The surface this binder covers, on a bacterial carboxymuconolactone decarboxylase-like domain-containing protein, is made of two helical stretches and nearby loops. It mixes aliphatic and aromatic side chains with polar and charged ones. The binder is a 67-residue miniprotein that meets it mainly through its first helix, with a smaller contribution from its second.

The target sequence: MPRIPTPASIEAAPAASQPMLHAVEKQLGVVPNLFRLVSNSPAALEGYLSLSGALAKGRLPAPTRERIALAVAEVNGCNYCLSAHTYLGKNLAKLDDAEMVANRAGSSNDPKAAAAVRFATKIARDRGHIGDEDLSAVRLAGYDDAQIIEIVQHVALNVWTNYVNEVARTEIDFPVVSARRAA

The starting binder: GLTPRHMLKLSIITLHFKNQLRKLRRDAGRLSRGEARAWLRRIVEDFRNFLATLWAEVERDAAAARQ

Folding the sequences together gives this model.
């Protein structure tokens, strides 16, 4: 089913990836399919974990980072990413079902988060070609320059995982959530 | 007691176990009975090992909290 092999275990992964996969296992209890699939490239796995780790120390609230992940996954039609982020959004970020529906539609029930999610959605749809009004709106909602740069980087991070999962057809190991038909 | 992190790990370990059983049910017909039984044994052994690792973490965290 996957078009790129998913190592069956940490031991089956490239040696250079194994310490990083063990770290994921300690964090999550098991290693989800995306991480084992990406581990075919130790460099790609390291890059993903490093970027994700850096952004986790950033200035965007954890729930808003998850809201952006849901929005971008919906834009790109990534069912793996929708499934994973719906599960983690509910169980870790404490987003309820109504909020996650709003995030996937490019909005949020939190007015400040809605500005970030709309901004991220437009970046993803228009490949960064946003207007001055879009930048002004996110600033008026209270996001400073560091946060705006982090929103852009979260879009890119999620586009990257969306692309990996669509190219590889990664087997979904979370309860399935499917994108709506938009584009 | 159990932390939110412990509960998250338990839920993911359980989800992984269920996914592996679904794969076995889907694909076992392509295997001999011996191969299918060996696959089931591996699934059960993995689940036991993941739970044992989580339990050790729960015990360590409980000991640290009594400090």
């Amino acid at each position: 089913m996957p078009r790129i092999p998913t190592p069956a275990s940490i031991e089956a992964a490239p040696a250079a990836s194994q310490p990083m996969l063990h770290a994921v296992e300690k964090q999550l209890g098991v290693v989800p399919n995306l991480f084992r699939l990406v581990s075919n490239s130790p460099a790609a796995l390291e890059g993903y974990l490093s970027l994700s780790g850096a952004l986790a120390k950033g200035r965007l609230p954890a729930p808003t980072r998850e809201r952006i992940a849901l929005a971008v996954a919906e834009v790109n039609g990534c069912n793996y990413c929708l499934s994973a982020h719906t599960y983690l959004g509910k169980n870790l970020a404490k987003l309820d079902d109504a909020e996650m529906v709003a995030n996937r539609a490019g909005s949020s029930n939190d007015p400040k988060a809605a500005a970030a999610v709309r901004f991220a959605t437009k970046i993803a749809r228009d490949r960064g070609h946003i207007g001055d009004e879009d930048l002004s709106a996110v600033r008026l909602a209270g996001y400073d320059d560091a946060q705006i740069i982090e929103i852009v980087q979260h879009v890119a991070l999620n586009v990257w995982t969306n692309y990996v999962n669509e190219v590889a057809r990664t087997e979904i190991d979370f309860p399935v959530v499917s994108a709506r038909r938009a584009a | 007691g159990l932390t939110p992190r412990h509960m998250l790990k338990l839920s993911i370990i359980t989800l992984h176990f269920k996914n592996q059983l679904r794969k076995l049910r889907r694909d076992a017909g392509r295997l001999s009975r011996g191969e299918a039984r060996a696959w089931l044994r591996r699934i059960v052994e993995d689940f036991r090992n993941f739970l044992a690792t989580l339990w050790a973490e729960v015990e360590r965290d409980a000991a640290a909290a009594r400090q």

All the structures and binding effects here come from computation, with no laboratory measurement behind them. Each round makes one mutation in the incumbent, the best binder so far, and compares the result with it.

What happens when Ser11Phe puts an aromatic ring on the binder's first helix? The result is a large predicted loss. Ser11 hydrogen-bonds to the target's Tyr87, whereas the phenylalanine variant cannot be placed on the target with confidence. A rigid ring may be hard to fit here, though there are no reliable contacts to confirm that. The starting design remains the incumbent.

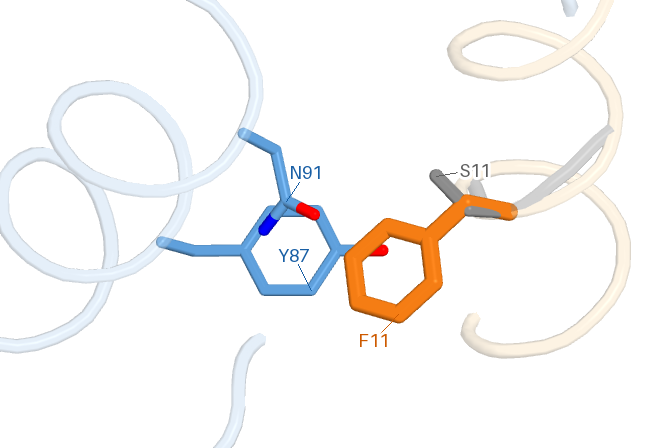
Ser11Phe, laid onto the earlier design's pose, with the old side chain in gray, the new one in orange and target residues Tyr87 and Asn91 in blue. Here and below, any dashes link polar atoms that lie close in one sampled model; some don't hold up in repeat predictions, and the text doesn't count them.

How does Ile12Met fare, one position along? It ranks far better and becomes the incumbent. Isoleucine rests against the target's Leu28, while methionine reaches Val30, Tyr87 and Phe174 instead. Its longer, unbranched side chain probably suits the hydrophobic space where these separate parts of the target chain meet. The predicted gain comes even though binder Arg26 loses its salt bridge to target Glu171.

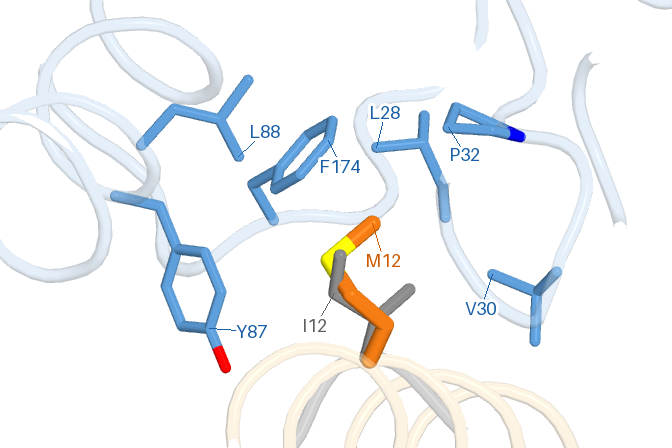
Ile12Met among target residues Leu28, Val30, Pro32, Tyr87, Leu88 and Phe174.

What does a polar ring do in Leu15His? It comes out far behind in the prediction. The binder's Leu15 lies against the target's Tyr87, Phe174 and Pro175. Histidine still touches Phe174 and Pro175 and adds hydrogen bonds to the backbone of Asp173 and Phe174, but it gives up Tyr87. Those bonds apparently cannot repay the lost hydrophobic packing and the cost of taking a polar group out of water.

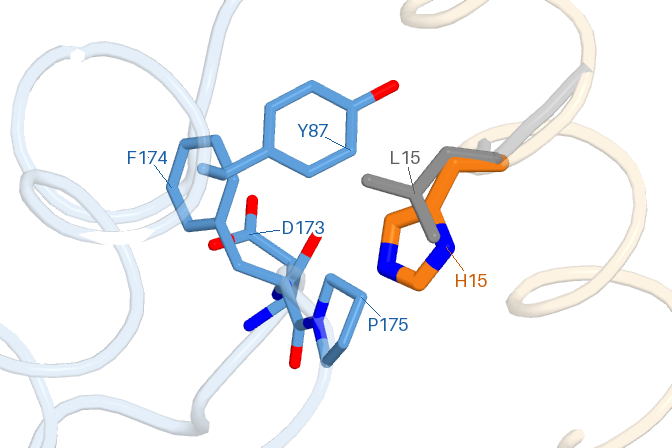
Leu15His beside target residues Tyr87, Asp173, Phe174 and Pro175.

And what of a flexible, charged chain at the same spot, Leu15Lys? This ranks far worse, so leucine stays. The prediction finds no dependable bound arrangement to compare with leucine's fit against the target's rings. Together with the histidine result, it suggests that this patch needs a nonpolar partner.

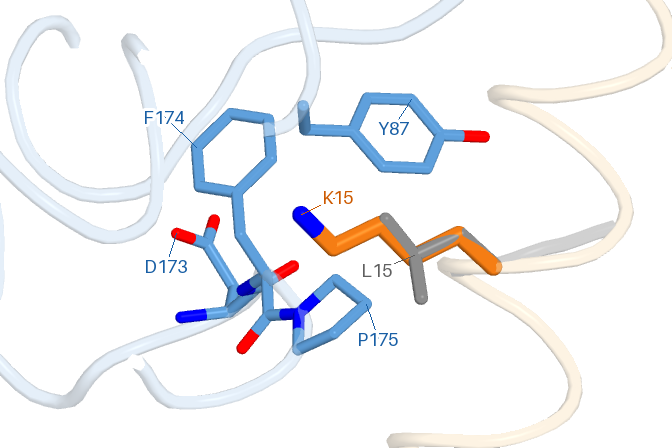
Leu15Lys, superimposed on the earlier design's pose, with target residues Tyr87, Asp173, Phe174 and Pro175.

On the binder's second helix, what is the effect of Phe50Arg? It brings a predicted gain and joins Met12 in the incumbent. Phenylalanine leans on the target's Glu25 and Val30. Arginine keeps the Val30 contact, forms a salt bridge with Glu25 and hydrogen-bonds to the backbone of Gly29. It seems a better match for this mixed surface, offering a hydrocarbon stem to the valine and a positive tip to the acid.

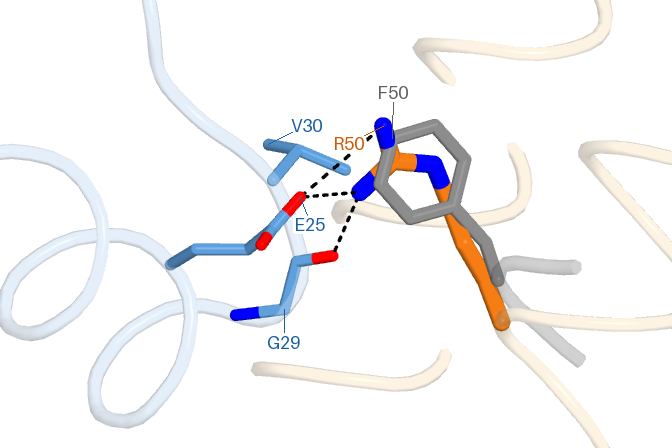
Phe50Arg with target residues Glu25, Gly29 and Val30.

Does Arg26His, toward the end of the first helix, make a difference? The ranking hardly moves, and the mutation is not kept. In the incumbent, Arg26 only grazes the target's Glu171, and histidine makes no lasting contact with the target. There was evidently little left to lose here.

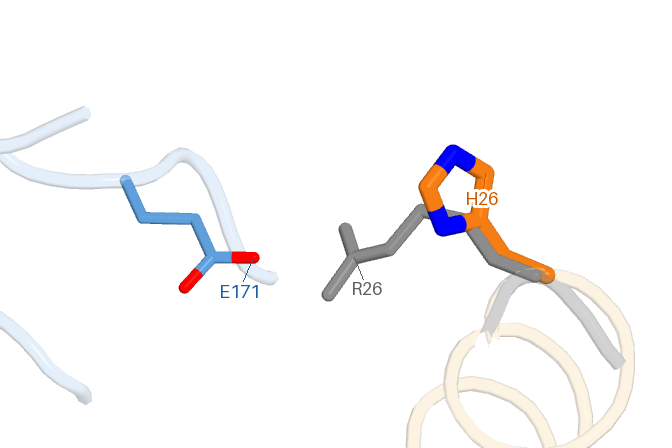
Arg26His and the target's Glu171.

What follows from Leu8Tyr, near the other end of that helix? It is expected to hurt, and Leu8 is retained. Leucine touches the target's Leu92, while tyrosine spreads across Leu28 and Leu88 as well. The contacts alone do not explain the loss, although a stiff ring with a polar hydroxyl may sit awkwardly among these leucines.

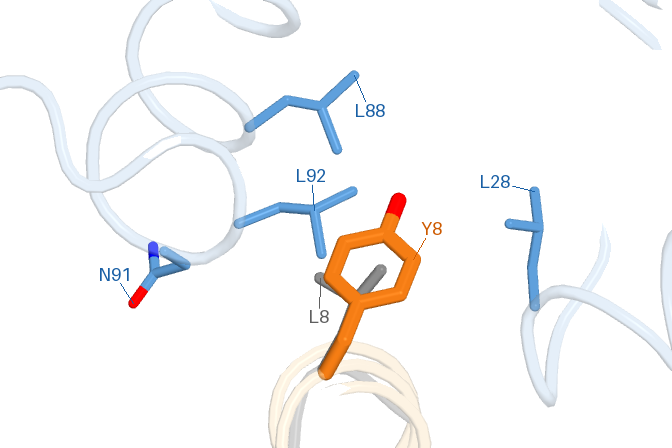
Leu8Tyr near target residues Leu28, Leu88, Asn91 and Leu92.

How does Arg50Tyr compare, with a ring that can also hydrogen-bond? It ranks worse, leaving arginine in place. Tyrosine lies against the target's Glu25 and Val30, but a hydrogen bond replaces the salt bridge to Glu25, and the bond to the Gly29 backbone disappears. Binder Ile13 also loses touch with Gly29. Since both aromatic residues trail arginine, its charge and reach are the likely advantage.

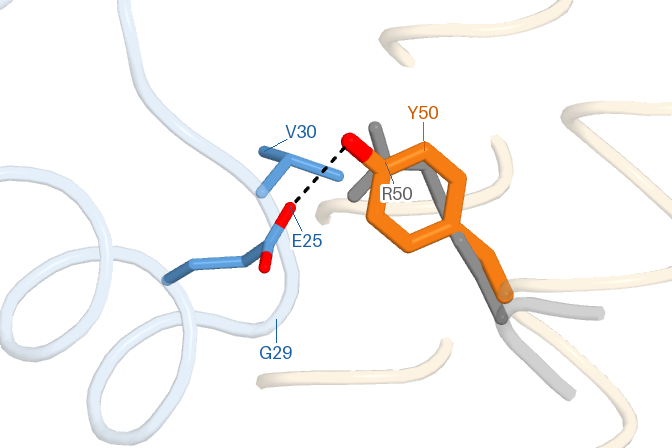
Arg50Tyr alongside target residues Glu25, Gly29 and Val30.

What if Ser11Ala removes the serine's hydroxyl? The prediction is essentially level, and the incumbent keeps serine. The side-chain hydrogen bond to the target's Tyr87 goes, but the binder's backbone at this position still bonds to that tyrosine. The hydroxyl therefore looks dispensable.

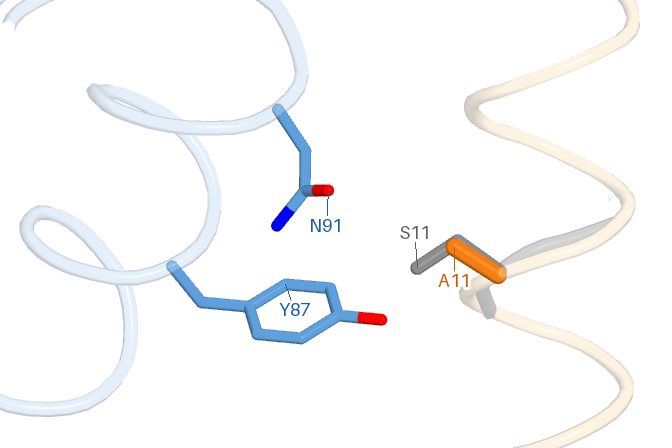
Ser11Ala with target residues Tyr87 and Asn91.

Where does Lys23His land? It finishes about even with the incumbent and is not carried forward. The binder's lysine forms a salt bridge with target Glu171, and histidine instead rests against that glutamate and hydrogen-bonds to it. Either one polar contact substitutes for the other, or neither contributes much.

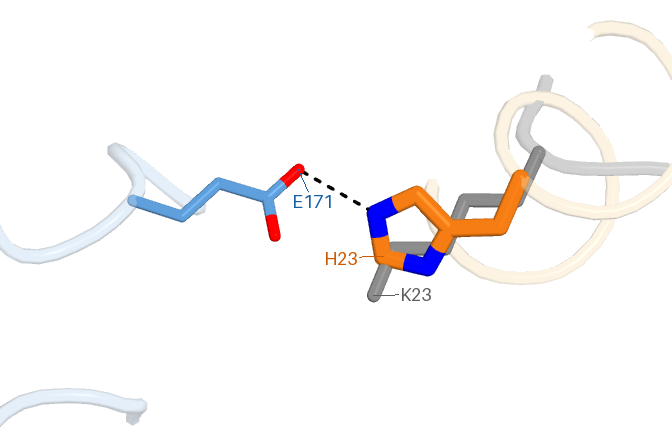
Lys23His next to the target's Glu171.

What does the largest side chain do in Met12Trp? It produces a large predicted loss, so Met12 stays. Like methionine, tryptophan contacts the target's Val30 and Phe174, but it trades Tyr87 for Pro32 and Leu88. Isoleucine also lacks the Tyr87 contact, which suggests that shape matters more here than hydrophobic bulk. A flexible chain may settle where a short branched one or a broad flat ring cannot.

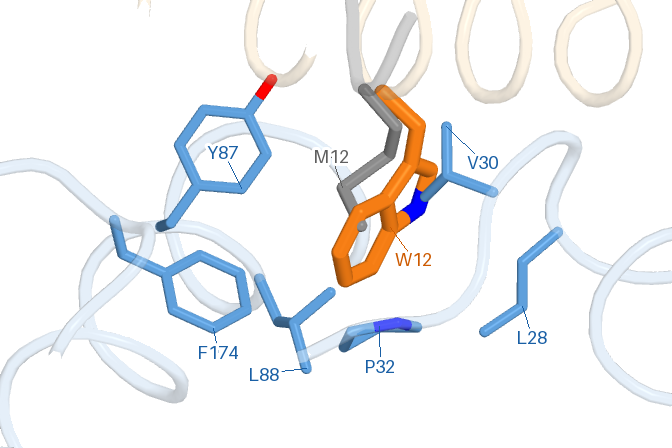
Met12Trp among target residues Leu28, Val30, Pro32, Tyr87, Leu88 and Phe174.

How does the neighboring position respond to Ile13Arg? The variant falls far behind in the prediction, and isoleucine is kept. Both side chains touch the target's Gly29, but elsewhere binder Lys9 loses its contact with target Leu28. A long, charged residue may disturb the close fit along this loop, though the contact changes are modest for so large an effect.

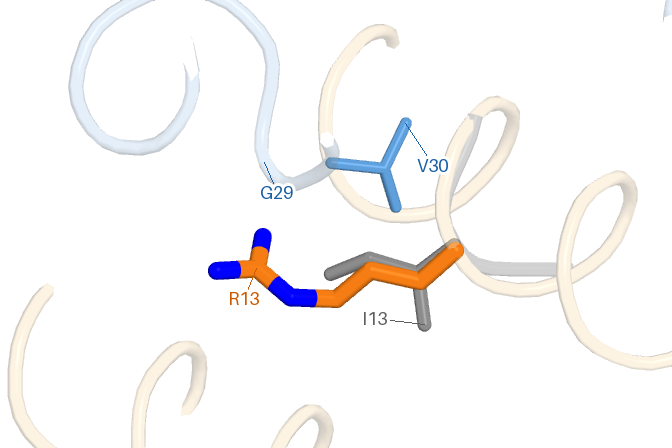
Ile13Arg beside target residues Gly29 and Val30.

What about arginine in place of the serine, Ser11Arg? It ranks about the same, and the incumbent stands. The hydrogen bonds to the target's Tyr87 give way to one with Asn91. Size alone is thus unlikely to explain the phenylalanine result, and arginine may simply bend away where a ring cannot. The comparison is imperfect, because phenylalanine was tried before Met12 and Arg50 were present.

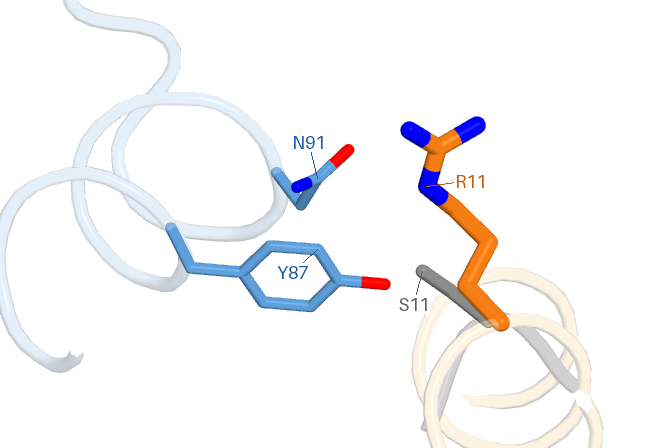
Ser11Arg with target residues Tyr87 and Asn91.

Does removing a negative charge through Glu57Gln shift anything? There is no appreciable predicted change, and glutamate stays. Neither residue at this site on the binder's second helix holds a stable contact with the target, which probably explains the indifference.

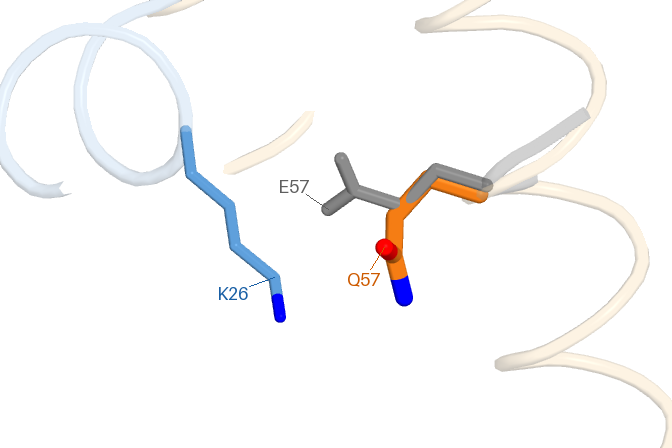
Glu57Gln and the target's Lys26.

What comes of Glu45Ala, which trims a side chain on the same helix? It is expected neither to help nor to hurt, and it is not adopted. The position lies away from the interface, and neither glutamate nor alanine engages the target.

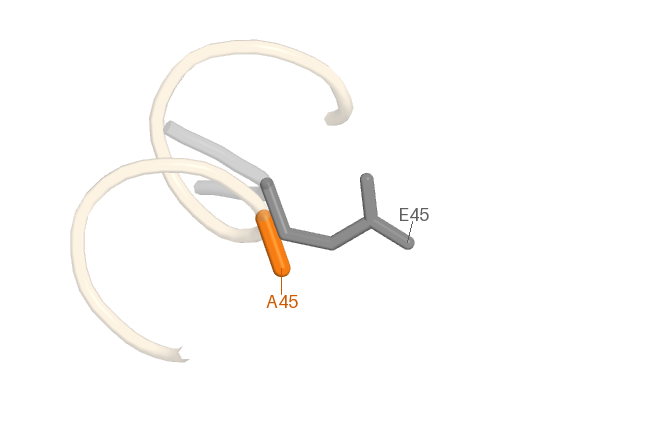
Glu45Ala, with no target residue near enough to be drawn.

The best design overall carries Ile12Met and Phe50Arg. It ranks far better than the starting binder, and its interface is predicted with confidence.

Its sequence: GLTPRHMLKLSMITLHFKNQLRKLRRDAGRLSRGEARAWLRRIVEDFRNRLATLWAEVERDAAAARQ

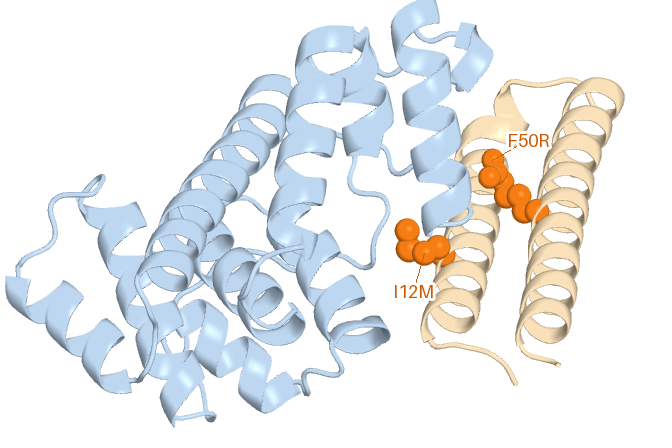
The whole final complex, with the target in pale blue, the binder in pale orange and the side chains from Ile12Met and Phe50Arg as orange spheres.

The predictions favor a binder whose first helix presents a well-fitted hydrophobic center. Binder position 12 does best with flexible methionine, reaching the target's Val30, Tyr87 and Phe174. Position 15 favors nonpolar leucine against target Tyr87, Phe174 and Pro175. Around them, aliphatic residues are preferred over the alternatives tried, with binder Leu8 on target Leu92 and binder Ile13 on target Gly29. On the second helix, position 50 favors arginine, a long, positive side chain that pairs with the target's Glu25 and bonds to the nearby loop.

Polar contacts complete the modelled interface. Binder Lys9 and Asn19 bond to the target backbone at Lys26 and Asp173 respectively, though no mutation tests their importance. Binder position 11 accepts serine, alanine or arginine, position 23 accepts lysine or histidine, and the changes at 26, 45 and 57 matter little.

The predictions argue against polar or charged residues at binder position 15, arginine at 13, and the aromatic rings tried at 8, 11, 12 and 50. Several of those variants touch more of the target and still rank worse, so a side chain's shape and chemistry look like better guides here than how many neighbors it reaches.